Interviewer: What surface does this antibody Fv cover?

Designer: A patch of strands and loops on a PASTA domain-containing protein from Amycolatopsis, mixing hydrophobic and charged side chains. Every structure and effect here is computed rather than measured, resting on a model's assessment of the interface.

Interviewer: The target sequence is: MAKDNVSRKLNYGGSRQPVPKLVGLTAESALAASARAGVPVVAAGPGDDPRPLLAEHGTVVRQHPEAGHPLGLSNWVMVWTEQNGASEQEAPRVEGSE

The starting Fv is: VH: EVQLVQSGAEVKKPGESLRISCKGSGYSITFSNTTWVRQMPGKGLEWMGRIYPYNSETNYSPSFQGHVTISADKSISTAYLQWSSLKASDTAMYYCARLLDTEQGLKQYWGQGTLVTVSS VL: DIQMTQSPSSLSASVGDRVTITCRASQSIGSYLNWYQQKPGKAPKLLIYAASTLQSGVPSRFSGSGSGTDFTLTISSLQPEDFATYYCQQIYNPPSLTFGQGTKVEIK

Predicted structure:
Amino acid sequence: MAKDNVSRKLNYGGSRQPVPKLVGLTAESALAASARAGVPVVAAGPGDDPRPLLAEHGTVVRQHPEAGHPLGLSNWVMVWTEQNGASEQEAPRVEGSE
Amino acid sequence: EVQLVQSGAEVKKPGESLRISCKGSGYSITFSNTTWVRQMPGKGLEWMGRIYPYNSETNYSPSFQGHVTISADKSISTAYLQWSSLKASDTAMYYCARLLDTEQGLKQYWGQGTLVTVSS
Amino acid sequence: DIQMTQSPSSLSASVGDRVTITCRASQSIGSYLNWYQQKPGKAPKLLIYAASTLQSGVPSRFSGSGSGTDFTLTISSLQPEDFATYYCQQIYNPPSLTFGQGTKVEIK
């Protein structure tokens, strides 16, 4: 029942370990949390290309997959980070996404 | 542009070794699985195995475990499929693939294929 | 390993026909099933993932349904460019992500 609610996003070719909660953490803390969980974390690059997450990238504002969900075929959790408004290129320009 | 480019066709004899390659461009292969798929002449697709280059984690189909080696060199964005001793039954087309489960859906990238012919 | 059995192995149909291809898993795989199209001499192309989600850029005449063990790919109105072989693949039980044996669709 509850598993069927998330099946659209899941393609297994890797670990089924639950994704940790990273939203709200600094990149440094997210790296540490991901290491403790054994779940790789990557930063979102242009076109959602996975890039190294670096400690200086700021605060995690969004992640995929969501916390508690299993990993997908990509075998990592991707995060989007923001610094004090200076890195707004990736910030949503449209609230609520159309 | 994201591409997977495979090494060229090979003609070998039984017992010879071989390594074929799959080079990614337009993305880092470090953080994505590279999958190998075999297709014997006139036959269907067979999943062989995959590698996650970040930590070299590898999984093999039981049918290929011990017969092939999958590896990667992150510094040149290249994954490899390797035989230490080819058999005639290894004659096939070999594809590499990258499938990503992203927030915006599944993205797919396939190499063009490498034909391997093993005959005496 | 999870065995994937496709039916039929081949079929011939006319442009405009509704075509149905089935795939059965030897055990429940939930909705963890992909469908691929492969044309001669080309790499496979993903059509549908998660049993029913249409990949971006794939024509809407393609659809997928099913969960558990029984899955169906439907082409609502066959076109000349749909001549190809179709494969299902279970993506439920790593590391072995088994393909079905394929279904060849020929246009009359």

Numbering is sequential along each chain, with H: for heavy, L: for light and no prefix for the target. What does L:Y32G/L:N34H do?

Designer: Neither original residue holds a steady target contact. Predicted binding is reduced, and the model cannot place the Fv confidently. These residues may support neighbouring loops, but the contacts don't explain it.

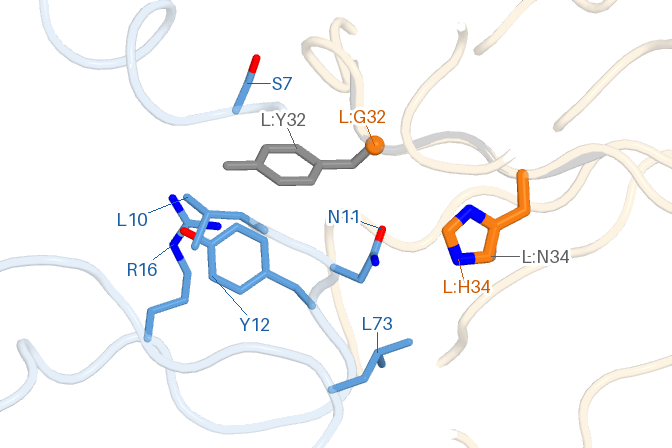
L:Y32G/L:N34H overlaid on the baseline pose near Y12 and L73, with old side chains gray, new ones orange and target residues blue. In every panel, a dashed line is a polar contact in that particular model; the text follows the consensus of the predictions, so the two can differ.

Interviewer: And H:G26R/H:D101Y?

Designer: H:G26 has no stable contact, while H:D101, in CDR-H3, lies against G72 and makes a backbone hydrogen bond to S74. This design is a poorer predicted binder, with an uncertain pose. Tyrosine might crowd the loop, though either change could be responsible.

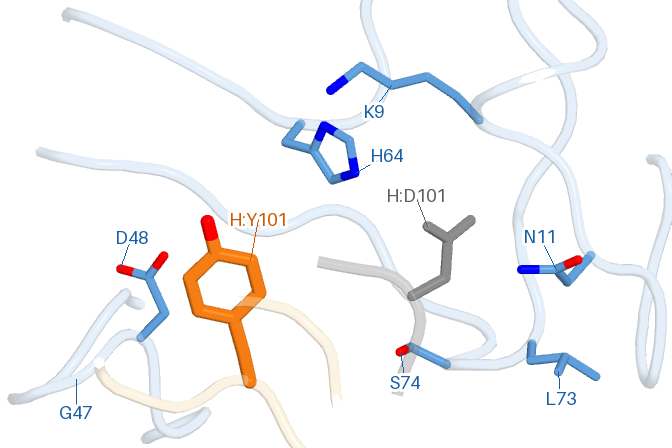
H:D101Y overlaid on the baseline pose near L73 and S74.

Interviewer: What about H:Y27G/H:L99M?

Designer: H:Y27 grazes D49, and H:L99 rests on L73. The design is less likely to bind, by the model. No reliable pose emerges; perhaps glycine loosens CDR-H1, or flexible methionine fits less snugly.

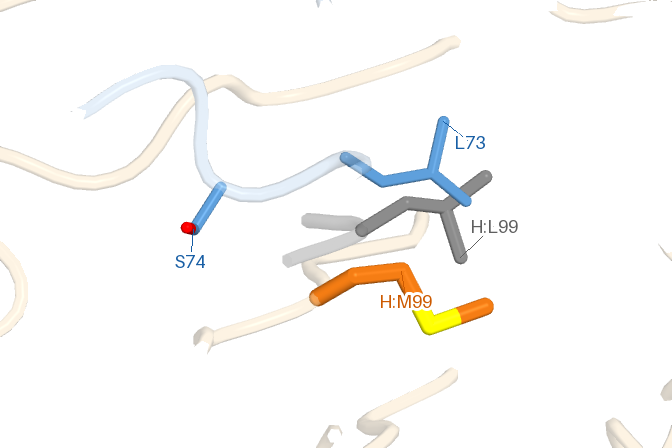
H:L99M beside L73 and S74.

Interviewer: How does H:D101M/L:Y32S fare?

Designer: The aspartate meets G72 and S74, while the tyrosine has no steady partner. Predicted binding is reduced and the placement is unclear. Both positions also feature in earlier losses, always alongside another change, so neither can be singled out.

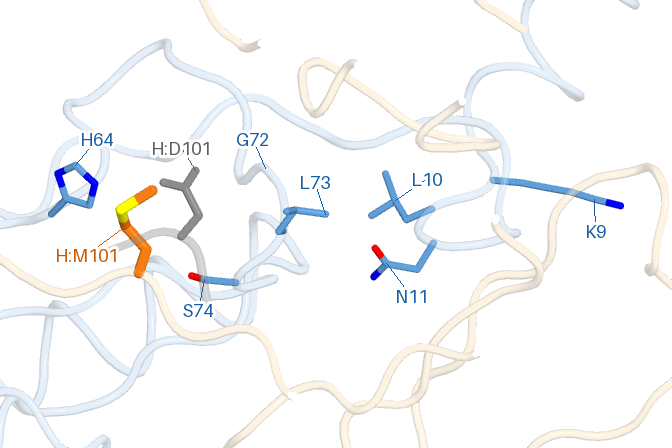
H:D101M near G72, L73 and S74.

Interviewer: And H:D101T/L:S31K?

Designer: This replaces the same aspartate by G72 and S74, plus a serine without lasting contact. It gives a poorer predicted binder with no dependable pose. Threonine is small, so bulk alone seems an insufficient explanation at H:101.

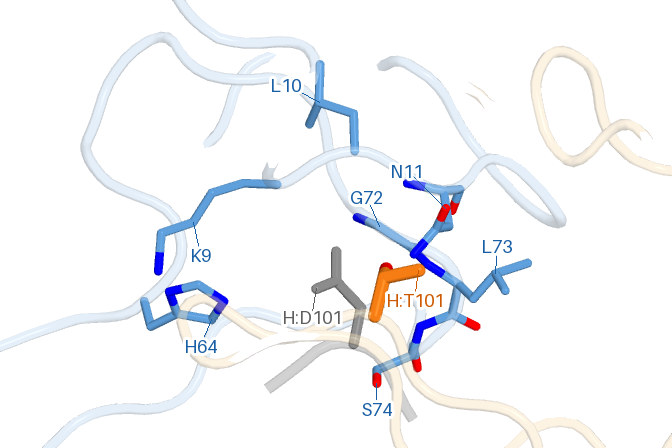
H:D101T overlaid on the baseline pose near G72 and S74.

Interviewer: What happens with H:F31V/L:Y32K?

Designer: H:F31, in CDR-H1, nestles among V42, P50, R51 and P52, with a backbone hydrogen bond to W76; L:Y32 has no regular contact. By the model, binding is less likely, and the pose is unresolved. Valine may be too short for that patch, though the lysine could also matter.

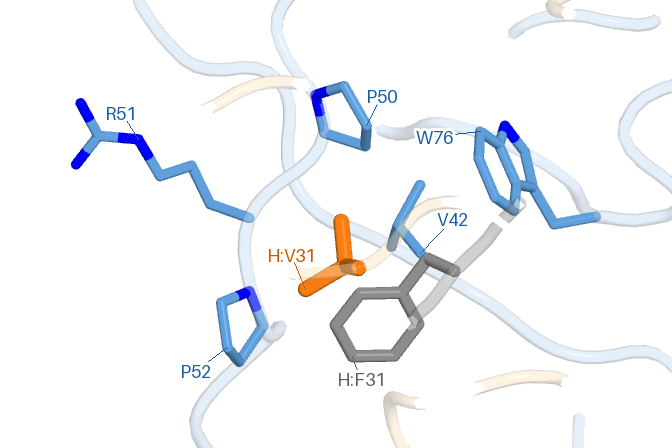
H:F31V among V42, P50, R51 and P52.

Interviewer: And H:F31Y/L:P94V?

Designer: H:F31 occupies that same patch, and L:P94, in CDR-L3, brushes Y12. Predicted binding is essentially unchanged, so the start remains the baseline. The pose shifts and valine finds no steady partner, but tyrosine keeps the phenylalanine's contacts, suggesting either ring suits these prolines.

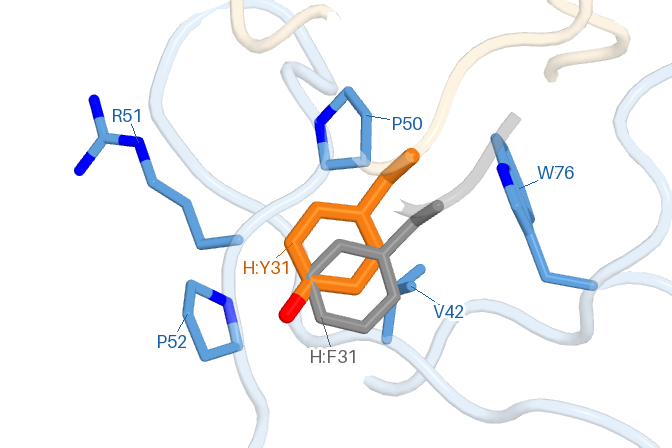
H:F31Y with V42, P50, P52 and W76.

Interviewer: What about H:L100S/H:D101R?

Designer: H:L100 leans on W76, next to H:D101 at G72 and S74. The result is a poorer predicted binder that the model cannot position with confidence. Losing hydrophobic surface and reversing a charge are both plausible causes.

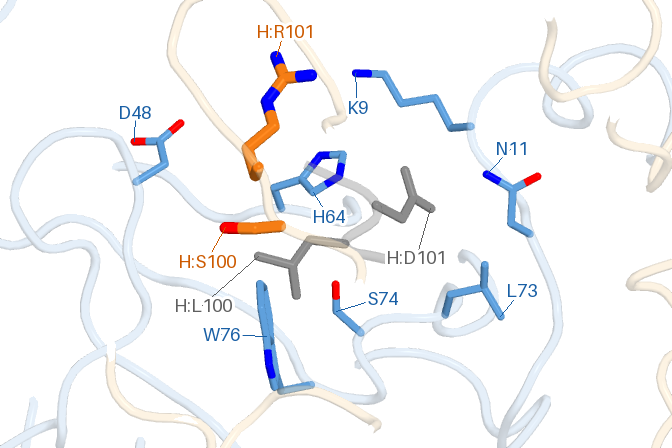
H:L100S/H:D101R overlaid on the baseline pose near S74 and W76.

Interviewer: How about H:D101Q/H:E103Q?

Designer: H:D101 meets G72 and S74, while H:E103 lies against R62 and H64, forming a salt bridge with R62. Predicted binding is reduced, with no trustworthy pose. Neutral amides cannot form salt bridges, which may contribute.

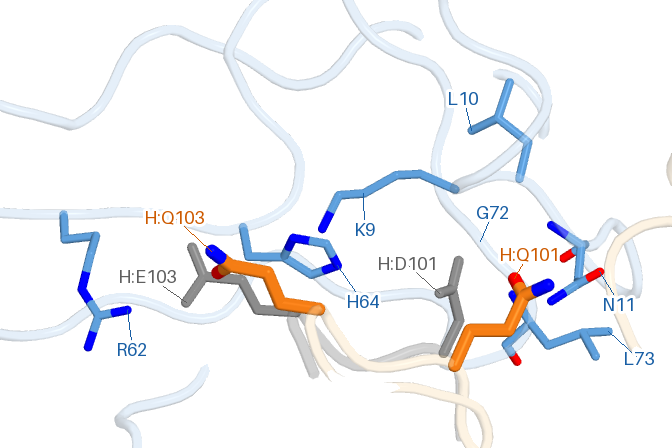
H:D101Q/H:E103Q overlaid on the baseline pose near R62, H64 and G72.

Interviewer: And H:D101T/L:Y92R?

Designer: Only the aspartate has steady contacts, again G72 and S74. The model finds this design less likely to bind and leaves its placement uncertain. Every design replacing H:D101 loses ground, hinting that aspartate shapes the loop, although none changes it alone.

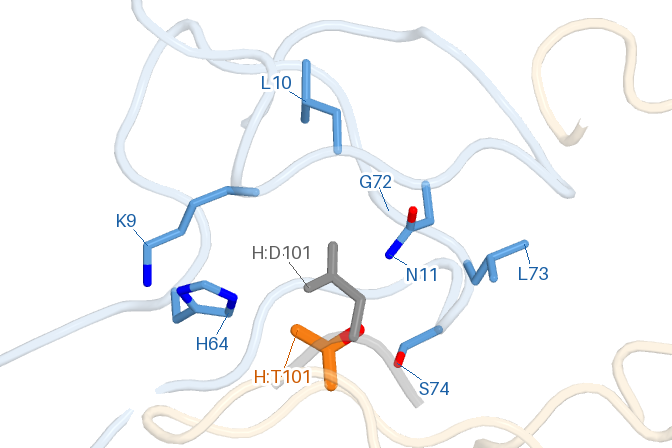
H:D101T overlaid on the baseline pose beside G72, L73 and S74.

Interviewer: What does L:P94T/L:P95E do?

Designer: L:P94 only skims Y12, and L:P95 has no stable contact. Predicted binding is greatly improved, and this becomes the baseline. In a shifted pose, L:T94 meets R16, L:E95 lies against K9, and H:N33 gains a hydrogen bond to the S74 backbone. Removing the prolines may let CDR-L3 adapt, while glutamate plausibly suits the basic surroundings.

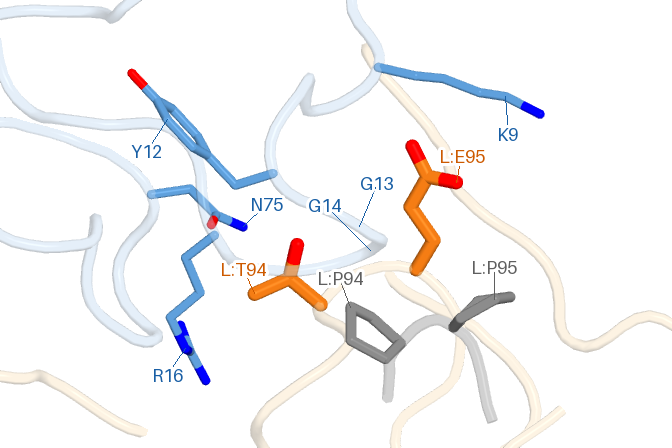
L:P94T/L:P95E near K9, Y12 and R16.

Interviewer: From there, what about H:Y52F/H:E57D?

Designer: In CDR-H2, H:Y52 touches P40 and W76, while H:E57 lacks a steady partner. This is a better predicted binder, and both changes carry forward. H:F52 adds contact with N75, to which H:D57 hydrogen bonds. The pose moves, bringing L:T94 onto Y12 and L73, while the H:N33 bond to S74 disappears, H:L100 leaves W76 and H:L106 leaves L73. A closer fit around N75 may explain the gain.

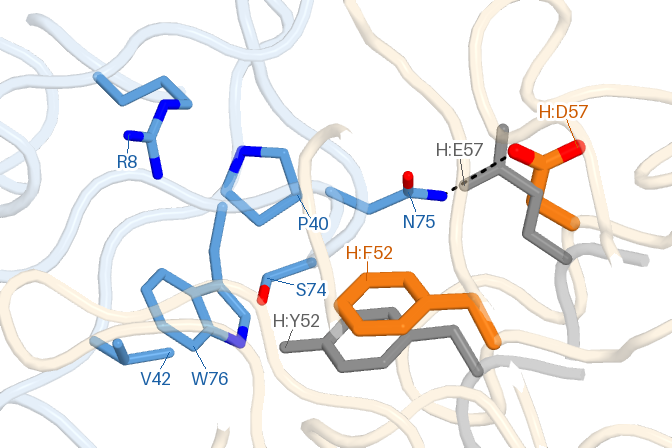
H:Y52F/H:E57D near P40, N75 and W76.

Interviewer: And H:L99R/H:E103D?

Designer: H:L99 now just grazes L73. H:E103 bridges to R62 and touches H64 and W80, close to the like-charged D48. Predicted binding is reduced. Arginine rests against L73, and aspartate keeps R62 and H64 but loses W80. Despite added contacts elsewhere, the shorter reach or a charge beside hydrophobic L73 may be costly.

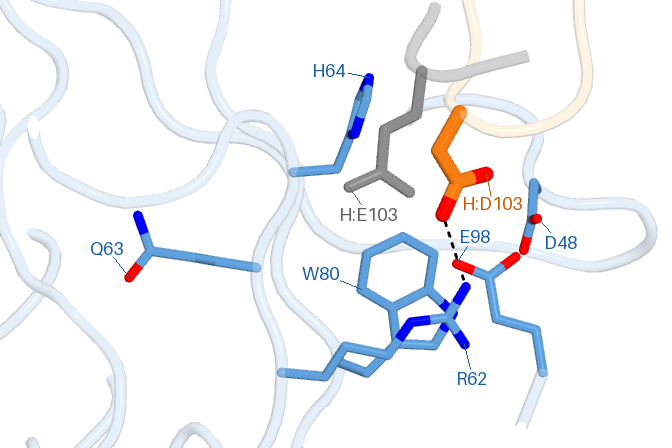
H:E103D among D48, R62, H64 and W80.

Interviewer: How does H:L100P/L:Y49K fare?

Designer: In this baseline H:L100 sits on P50, and the framework residue L:Y49 brushes R8. The design is far less likely to bind, by the model. Proline scarcely reaches L73, and lysine has no steady contact. The shifted pose adds some packing but separates H:E103 from R62 and W80 and breaks the backbone bond between L:Y92 and G13. Proline may distort CDR-H3.

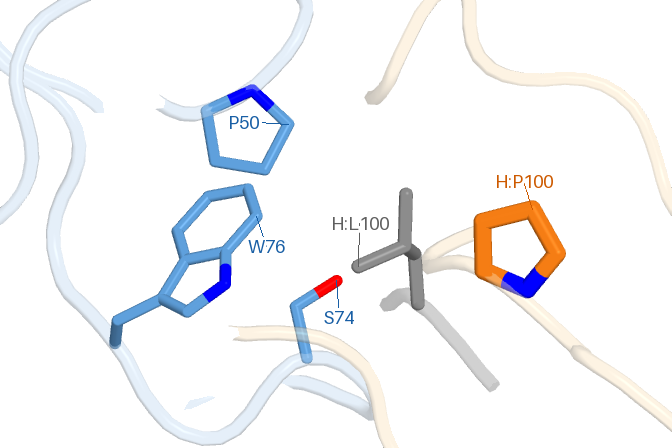
H:L100P near P50, S74 and W76.

Interviewer: What about H:F31Y/H:F52L?

Designer: H:F31 covers V42 and P50 through P52; H:F52 touches P40, N75 and W76. Predicted binding stays about the same, and the baseline stands. Tyrosine loses R51 and leucine loses P40, but new hydrogen bonds from H:N33 and H:R50 to N75 may compensate.

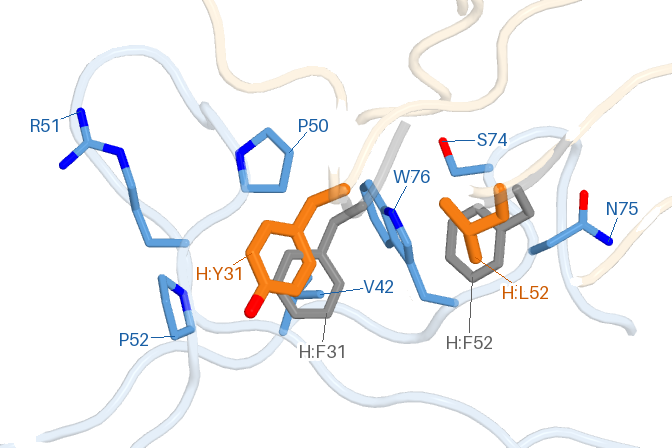
H:F31Y/H:F52L with P50, P52, N75 and W76.

Interviewer: And H:L100F/H:E103N?

Designer: The leucine contacts P50, and the glutamate engages R62, H64 and W80. This is a much poorer predicted binder. In an altered pose, phenylalanine reaches P50, S74 and W76, but asparagine retains only H64. The added packing apparently cannot replace the salt bridge and W80 contact, or the ring itself displaces the loop.

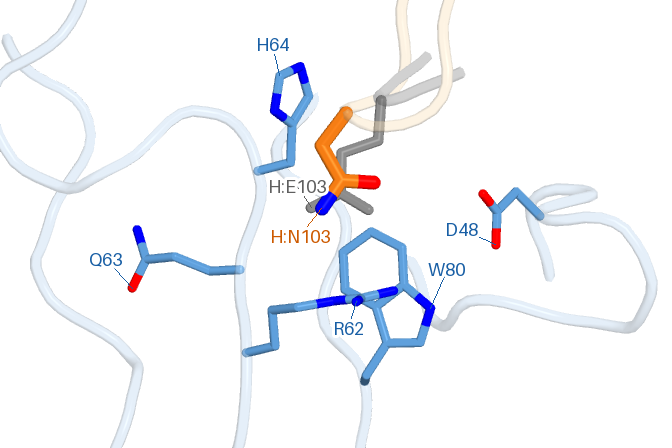
H:E103N near R62, H64 and W80.

Interviewer: What happens with L:S31D/L:A50W?

Designer: These residues, in CDR-L1 and CDR-L2, have no consistent target contact. Predicted binding is improved, making this the baseline. Neither replacement makes a steady contact either, so the contacts leave the gain unexplained.

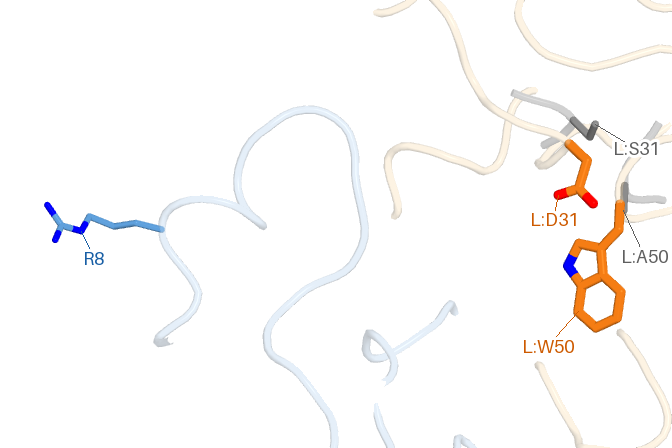
L:S31D/L:A50W with the target's R8.

Interviewer: Which design is best overall?

Designer: That one, combining H:Y52F/H:E57D with L:S31D/L:A50W/L:P94T/L:P95E. It is a far better predicted binder than the start, with a confidently modelled interface.

Its sequence is: VH: EVQLVQSGAEVKKPGESLRISCKGSGYSITFSNTTWVRQMPGKGLEWMGRIFPYNSDTNYSPSFQGHVTISADKSISTAYLQWSSLKASDTAMYYCARLLDTEQGLKQYWGQGTLVTVSS VL: DIQMTQSPSSLSASVGDRVTITCRASQSIGDYLNWYQQKPGKAPKLLIYWASTLQSGVPSRFSGSGSGTDFTLTISSLQPEDFATYYCQQIYNTESLTFGQGTKVEIK

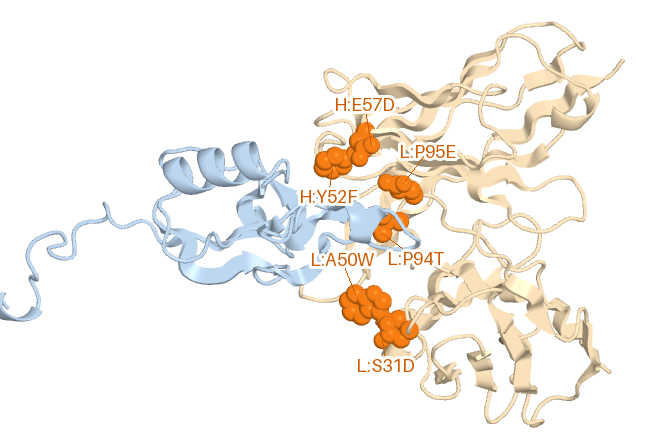
The whole final complex, with the target pale blue, the binder pale orange and side chains that differ from the start as orange spheres.

Interviewer: So what does this target want from a binder?

Designer: The predictions favor an aromatic ring at H:31 against V42, P50 and P52, and a hydrophobic side chain at H:52 beside W76. In CDR-H3 they favor leucine at H:100 on P50, aspartate at H:101 by L73 and S74, and glutamate at H:103, long enough to reach both R62 and W80. H:R98, never varied, pairs with D49, and in the final model H:D57 bonds to N75 and forms a salt bridge with R16.

On the light chain, they favor threonine and glutamate together over the prolines at L:94 and L:95, with L:I91, L:T94 and L:L97 gathered around L73. L:D31 and L:W50 help as a pair, for unclear reasons.

Because the changes come in pairs, the cautions are inferences: avoid replacing H:D101, neutralizing or shortening H:E103, shrinking H:F31, or disturbing H:L99, H:L100 and L:Y32.